Substitutions in a minibinder against the glycine cleavage system H protein

The target was the lipoyl-binding domain of the glycine cleavage system H protein from Acinetobacter baylyi.

Target sequence: LIVTGISDHAQDALGDLVYVEVPEVGSHMTAGTQAGVVESVKTASDIHAPVSGTVVEVNTALEDDPDFINDEPYGKGWIYKMK

Starting sequence of the 73-residue minibinder: SRIRRRMVRFLRRNPGNAELIMKDGIPIFVLPKPPGVVGIYIRFDPADRDLFTDQEVDDILQEALDTFRRLLQ

All structures and binding effects described here were computed, and none was measured.

The first variant carried I42→V in the binder's third strand, where isoleucine lay against target I2 and P50. The predicted effect on binding, judged against the starting design, was neutral. Valine reached the same residues, suggesting that a smaller branched side chain sufficed, although binder E63 lost a hydrogen bond to target S52. The starting design remained the parent, the best design so far.

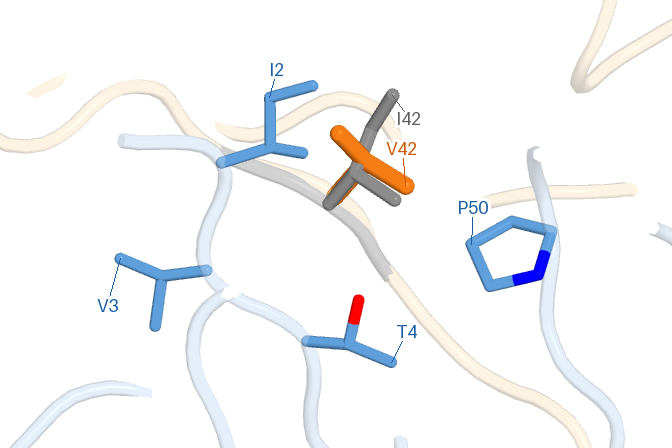
I42→V beside target I2, V3, T4 and P50, with the old side chain gray, the new one orange and target residues blue. Throughout, dashed lines are the polar contacts of just the one model drawn; only those that persist from model to model count as bonds in the text.

R43→H altered the adjacent strand residue, which rested on target V3 and shared a backbone hydrogen bond with it. Swapped into the parent, histidine boosted predicted binding. Both interactions persisted, while binder D45 gained contact with target V3 and binder F68 with target H48. The more compact side chain may have let the surrounding interface settle closer. H43 was carried forward.

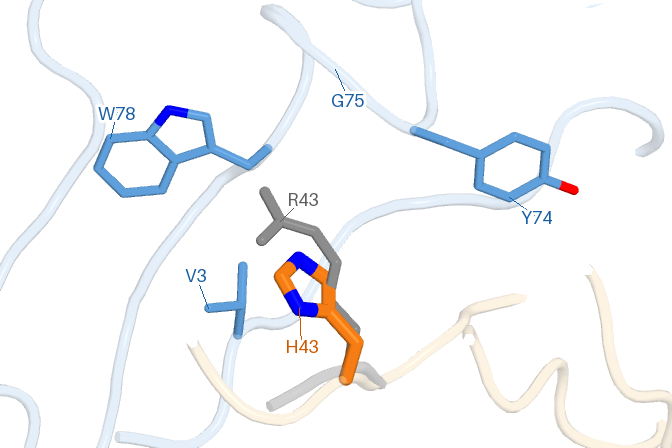
R43→H with target V3, Y74, G75 and W78.

In the same strand, I40→P replaced a side chain that touched target I6 and P50. Compared with the parent, this variant was predicted to have reduced affinity. Proline only grazed target residues T4 to S7, despite new contacts elsewhere, including binder V30 with target Y74. Its short ring, restricted backbone and missing amide hydrogen probably suited the strand poorly, and I40 was kept.

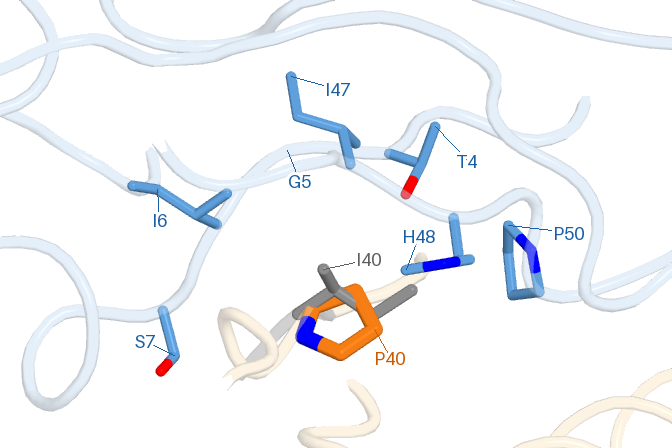
I40→P near target I6, I47, H48 and P50.

The next variant combined V38→H, at a loop residue touching target I6 and S45, with I60→W, at a residue of the second helix touching target I2. Built into the parent, the pair loosened modelled binding. H38 met target L14 and hydrogen-bonded to S45 but left I6, while W60 covered target I2 and V51. Binder D48 no longer lay against target L1, nor binder F68 against target H48. The added bulk may have displaced these neighbours, but neither substitution could be blamed individually, and both were dropped.

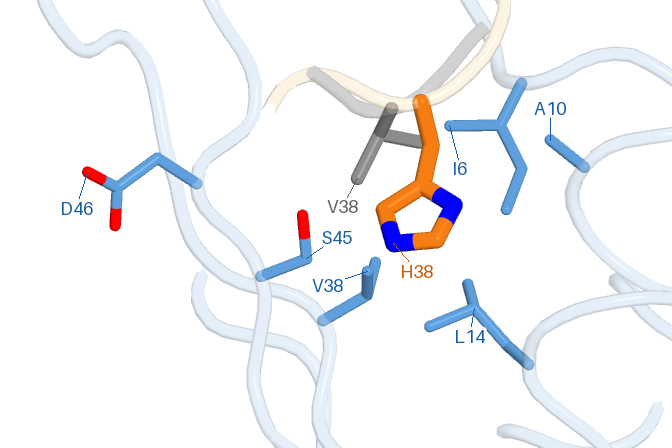
Binder V38→H among target I6, A10, L14, S45 and D46.

E63→I changed a residue of the second helix that leaned on target V51 and hydrogen-bonded to the backbone of target S52. The modelled interface after this substitution was plausibly less stable than the parent's. Isoleucine preserved the V51 contact but could not supply the hydrogen bond, a likely cause of the decline. E63 stayed.

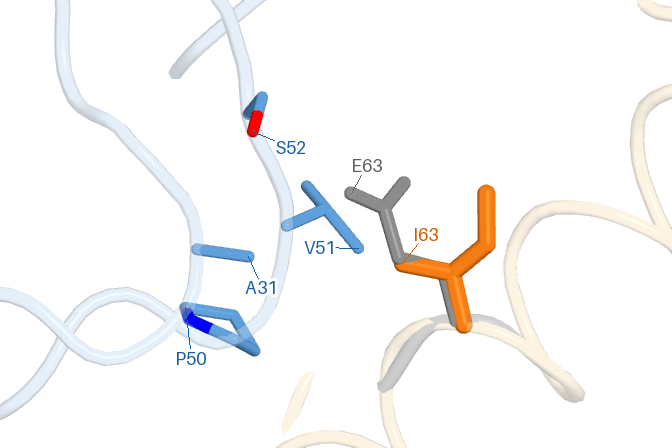
E63→I facing target A31, P50, V51 and S52.

D45→E lengthened a loop residue that contacted target L1 and V3, shared a backbone hydrogen bond with L1 and formed a salt bridge with target K81. Its computed effect, judged against the parent, was a reduction in binding. Glutamate retained the hydrogen bond and salt bridge but lay against K81 instead of V3, and binder D48 lost its packing against target L1. The extra methylene perhaps fitted this loop less comfortably, and aspartate was retained.

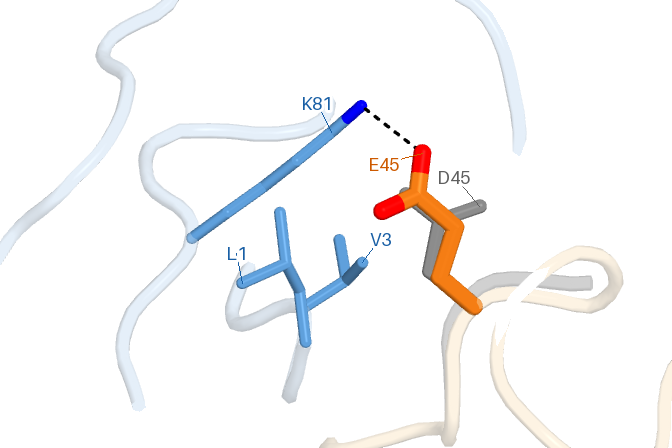
D45→E with target L1, V3 and K81.

G39→F added an aromatic side chain just before the third strand, where glycine made a backbone hydrogen bond with target S7. Introduced into the parent, the change impaired predicted binding. That bond disappeared, phenylalanine merely brushed target G5 and I6, and binder F68 lost contact with target H48. The backbone pairing seemed to depend on the small size or flexibility of glycine, which was kept.

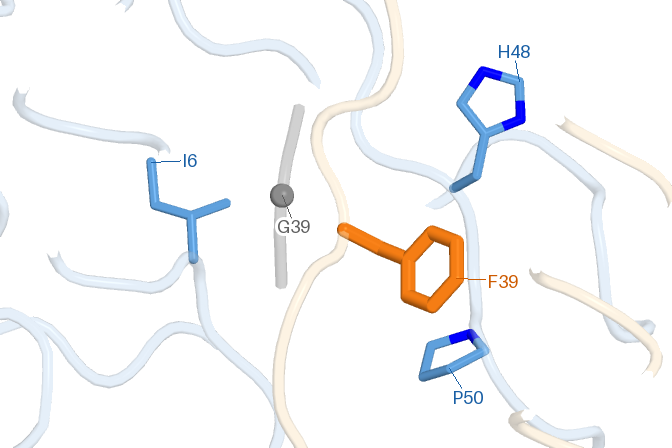
G39→F near target I6, H48 and P50, with the old binder superimposed on the new pose.

K33→E and I60→T were tried together. K33, in a binder loop, had no persistent target contact, whereas I60 touched target I2. Compared with the parent, the pair was predicted to enhance affinity. E33 formed a hydrogen bond with target H9, T60 still touched I2, and binder F52 now reached I2 as well. Either the new polar link or the smaller helix residue could have helped, as their effects were not separated. Both were carried forward.

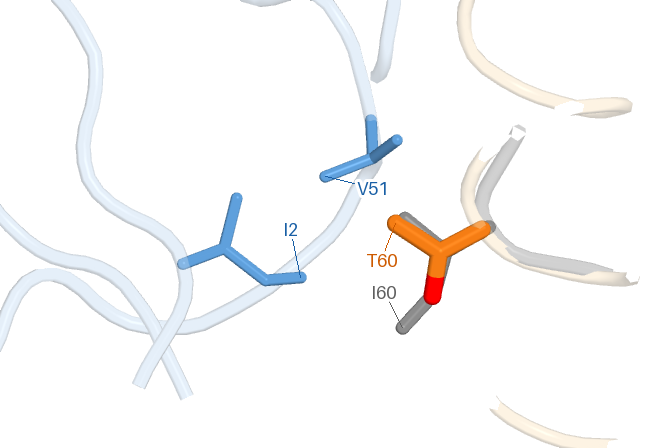
I60→T beside target I2 and V51.

P34→S altered the next loop residue, which had no lasting contact with the target. Engineered into the parent, it tightened modelled binding. Serine made no lasting contact either, but binder V38 gained target I47 and binder L71 gained target G32, while binder I40 lost target I6. The benefit was presumably indirect, with removal of the rigid proline allowing the loop to rearrange. This variant became the parent.

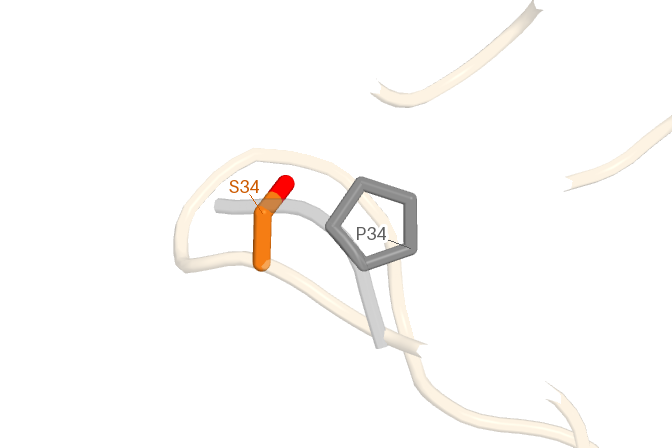
P34→S, with no target residue near enough to be drawn.

T60→N revisited the helix position next to target I2. The resulting modelled interface was plausibly as stable as the parent's. Asparagine maintained that contact and nothing shifted elsewhere, suggesting that either modest polar side chain could serve. The parent kept T60.

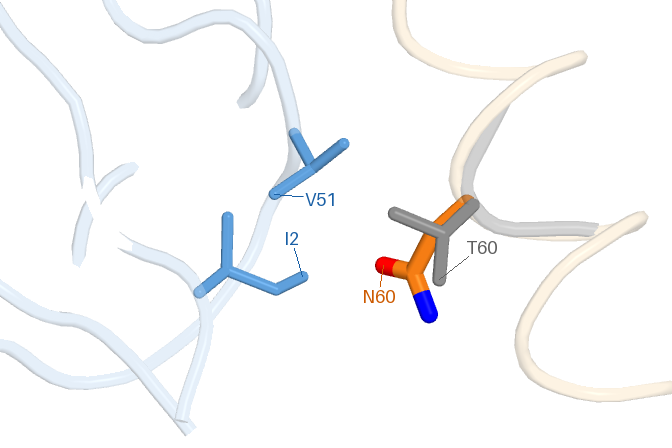
T60→N beside target I2 and V51.

H43→R was then paired with D45→E. In the parent, H43 adjoined target V3 and bonded to its backbone, while D45 engaged target L1, V3 and K81. The predicted effect of the pair was a reduction in binding. Both new residues reproduced the old contacts, and only the packing of binder D48 against target L1 was lost, so the contacts explained little. The result nevertheless agreed with the earlier single substitutions, which had favored histidine and aspartate, and both were retained.

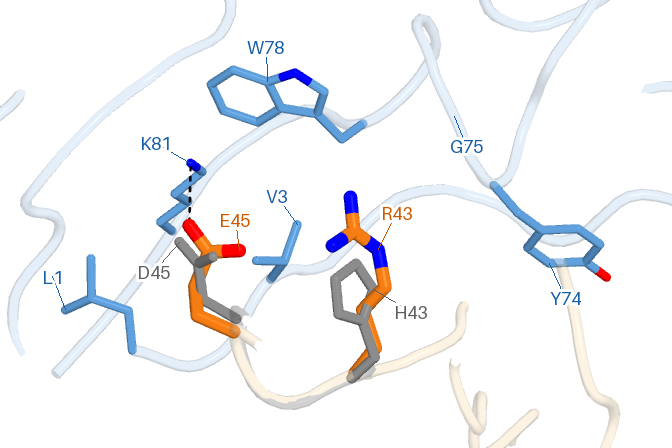
H43→R and D45→E with target L1, V3, Y74, W78 and K81.

K23→F replaced a lysine in the binder's first strand that lay against target Y74. Swapped into the parent, phenylalanine severely impaired predicted binding. The binder could no longer be placed reliably on the target, so there were no contacts to interpret. A rigid ring may have been unable to substitute for a flexible chain able to flank tyrosine while leaving its charge in solvent. K23 was kept.

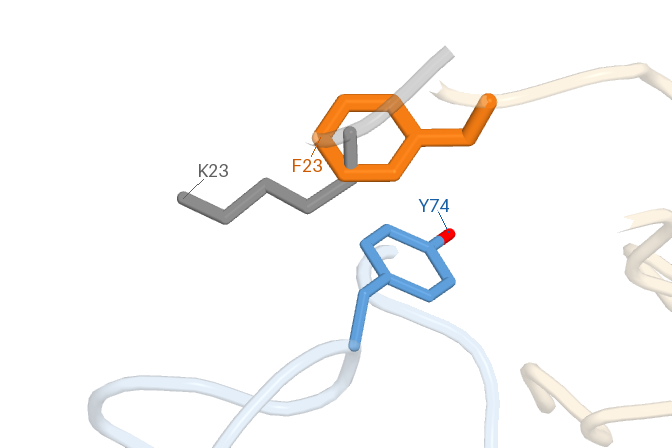
K23→F near target Y74, with the variant superimposed on the earlier design's pose.

Y41→I removed an aromatic ring from the third strand. Tyrosine contacted target T4, G5, I6, P73 and Y74, with hydrogen bonds to T4 and to the backbones of G5 and P73. Compared with the parent, the variant was predicted to preserve affinity. Isoleucine gave up T4 and P73 but kept the G5 backbone bond and touched target I6, S7 and Y74, while binder E33 gained a hydrogen bond to S7. Strand pairing therefore appeared to matter more than the ring, although the new contacts may have compensated. The parent was unchanged.

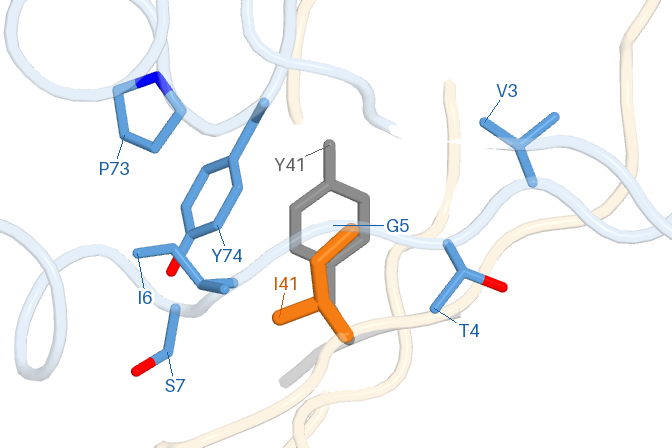
Y41→I among target T4, G5, I6, S7, P73 and Y74.

D48→M changed a binder loop residue that sat against target L1 and hydrogen-bonded to its backbone. Built into the parent, the substitution loosened computed binding. Methionine made only glancing contact with L1, and its nonpolar side chain probably could not replace the polar attachment. D48 remained.

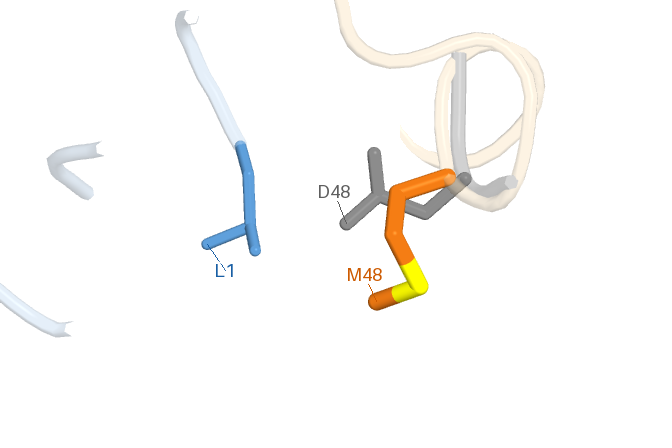
D48→M next to target L1.

A64→L enlarged a residue of the second helix that rested on target P50. The predicted interface was plausibly less stable than the parent's. Leucine still touched P50, but binder T67 no longer packed there, and binder V38 and F52 lost target I47 and I2, respectively. Despite gains elsewhere, the larger side chain seemed to wedge the surfaces apart, and alanine was kept.

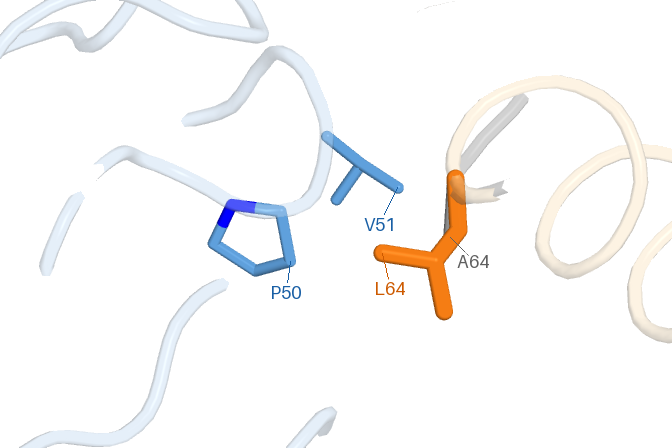
A64→L facing target P50 and V51.

I40→L returned to the third strand, where isoleucine now contacted only target P50. The computed effect on binding, judged against the parent, was neutral. Leucine reached target I6, I47 and P50, while binder L71 lost target G32. The position apparently accepted either aliphatic isomer, unlike proline, but broader contact brought no predicted advantage. I40 stayed.

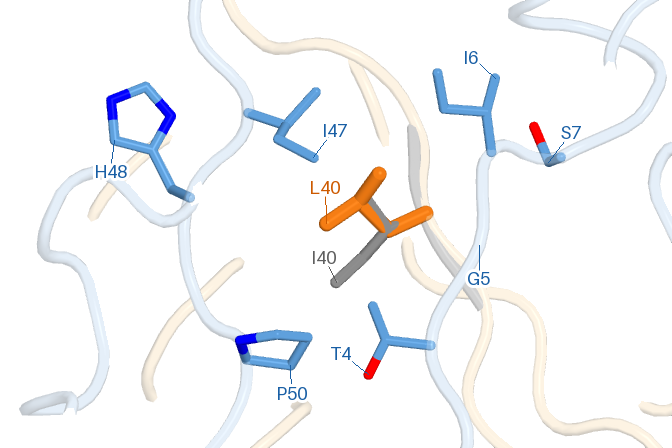
I40→L near target I6, I47, H48 and P50.

L31→V shortened a binder loop residue that only skimmed target P50. Introduced into the parent, the change greatly impaired predicted binding. Valine had no persistent target contact, binder V38 lost target I47, and binder A64 lost target P50, although binder V30 and E63 gained contacts. These shifts hardly explained so large a decline; leucine may have supported the binder's own fold beneath the interface. The variant was discarded.

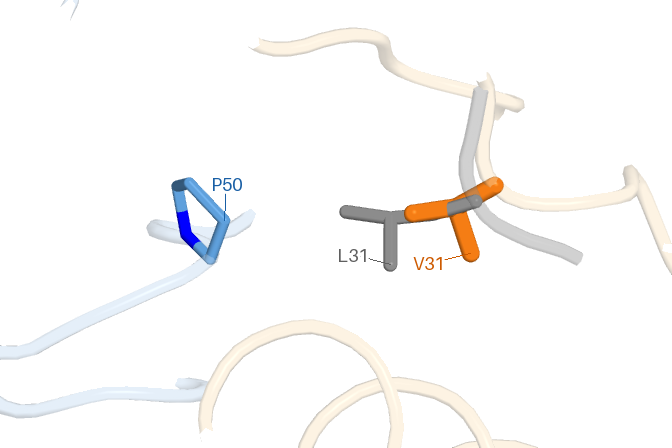
L31→V near target P50.

The best design overall carried K33→E, P34→S, R43→H and I60→T. It ranked far above the starting design in predicted binding, and its interface was modelled with confidence.

Final sequence: SRIRRRMVRFLRRNPGNAELIMKDGIPIFVLPESPGVVGIYIHFDPADRDLFTDQEVDDTLQEALDTFRRLLQ

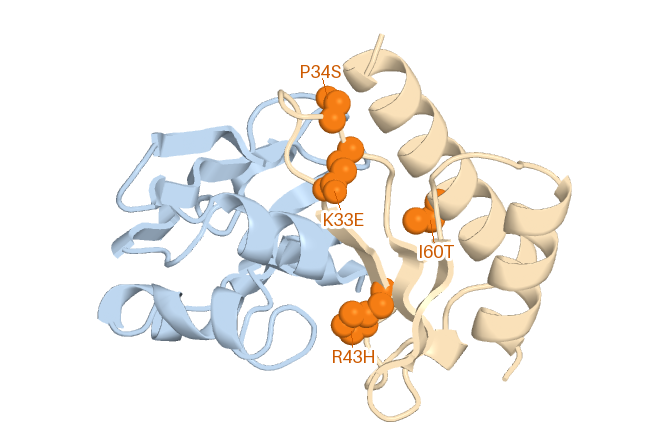
The whole final complex, with the target pale blue, the binder pale orange and side chains that differ from the start as orange spheres.

Taken together, the predictions favored a binder whose residues 39 to 45 paired backbone to backbone with target L1, V3, G5 and S7. Along that binder segment they preferred glycine at 39, isoleucine or leucine at 40, histidine at 43, and aspartate at 45 opposite target K81. Tyrosine or isoleucine served at 41, and isoleucine or valine at 42. Proline at 40, an aromatic ring at 39 and the longer acid at 45 were disfavored.

Around this strand, the favored design flanked target Y74 with binder I21, K23 and I28, and covered target P50 with binder I40, I42, T67, F68 and the small A64. The predictions preferred hydrogen-bonding side chains at binder 48 and 63, facing the backbones of target L1 and S52. They also favored serine over proline at binder 34, and glutamate at 33, near target H9, together with threonine at 60, where asparagine did about as well. They argued against hydrophobic replacements at 48 and 63, added bulk at 64, and histidine at 38 combined with tryptophan at 60. The largest predicted penalties came from phenylalanine in place of binder K23 and valine in place of binder L31, although that leucine scarcely met the target.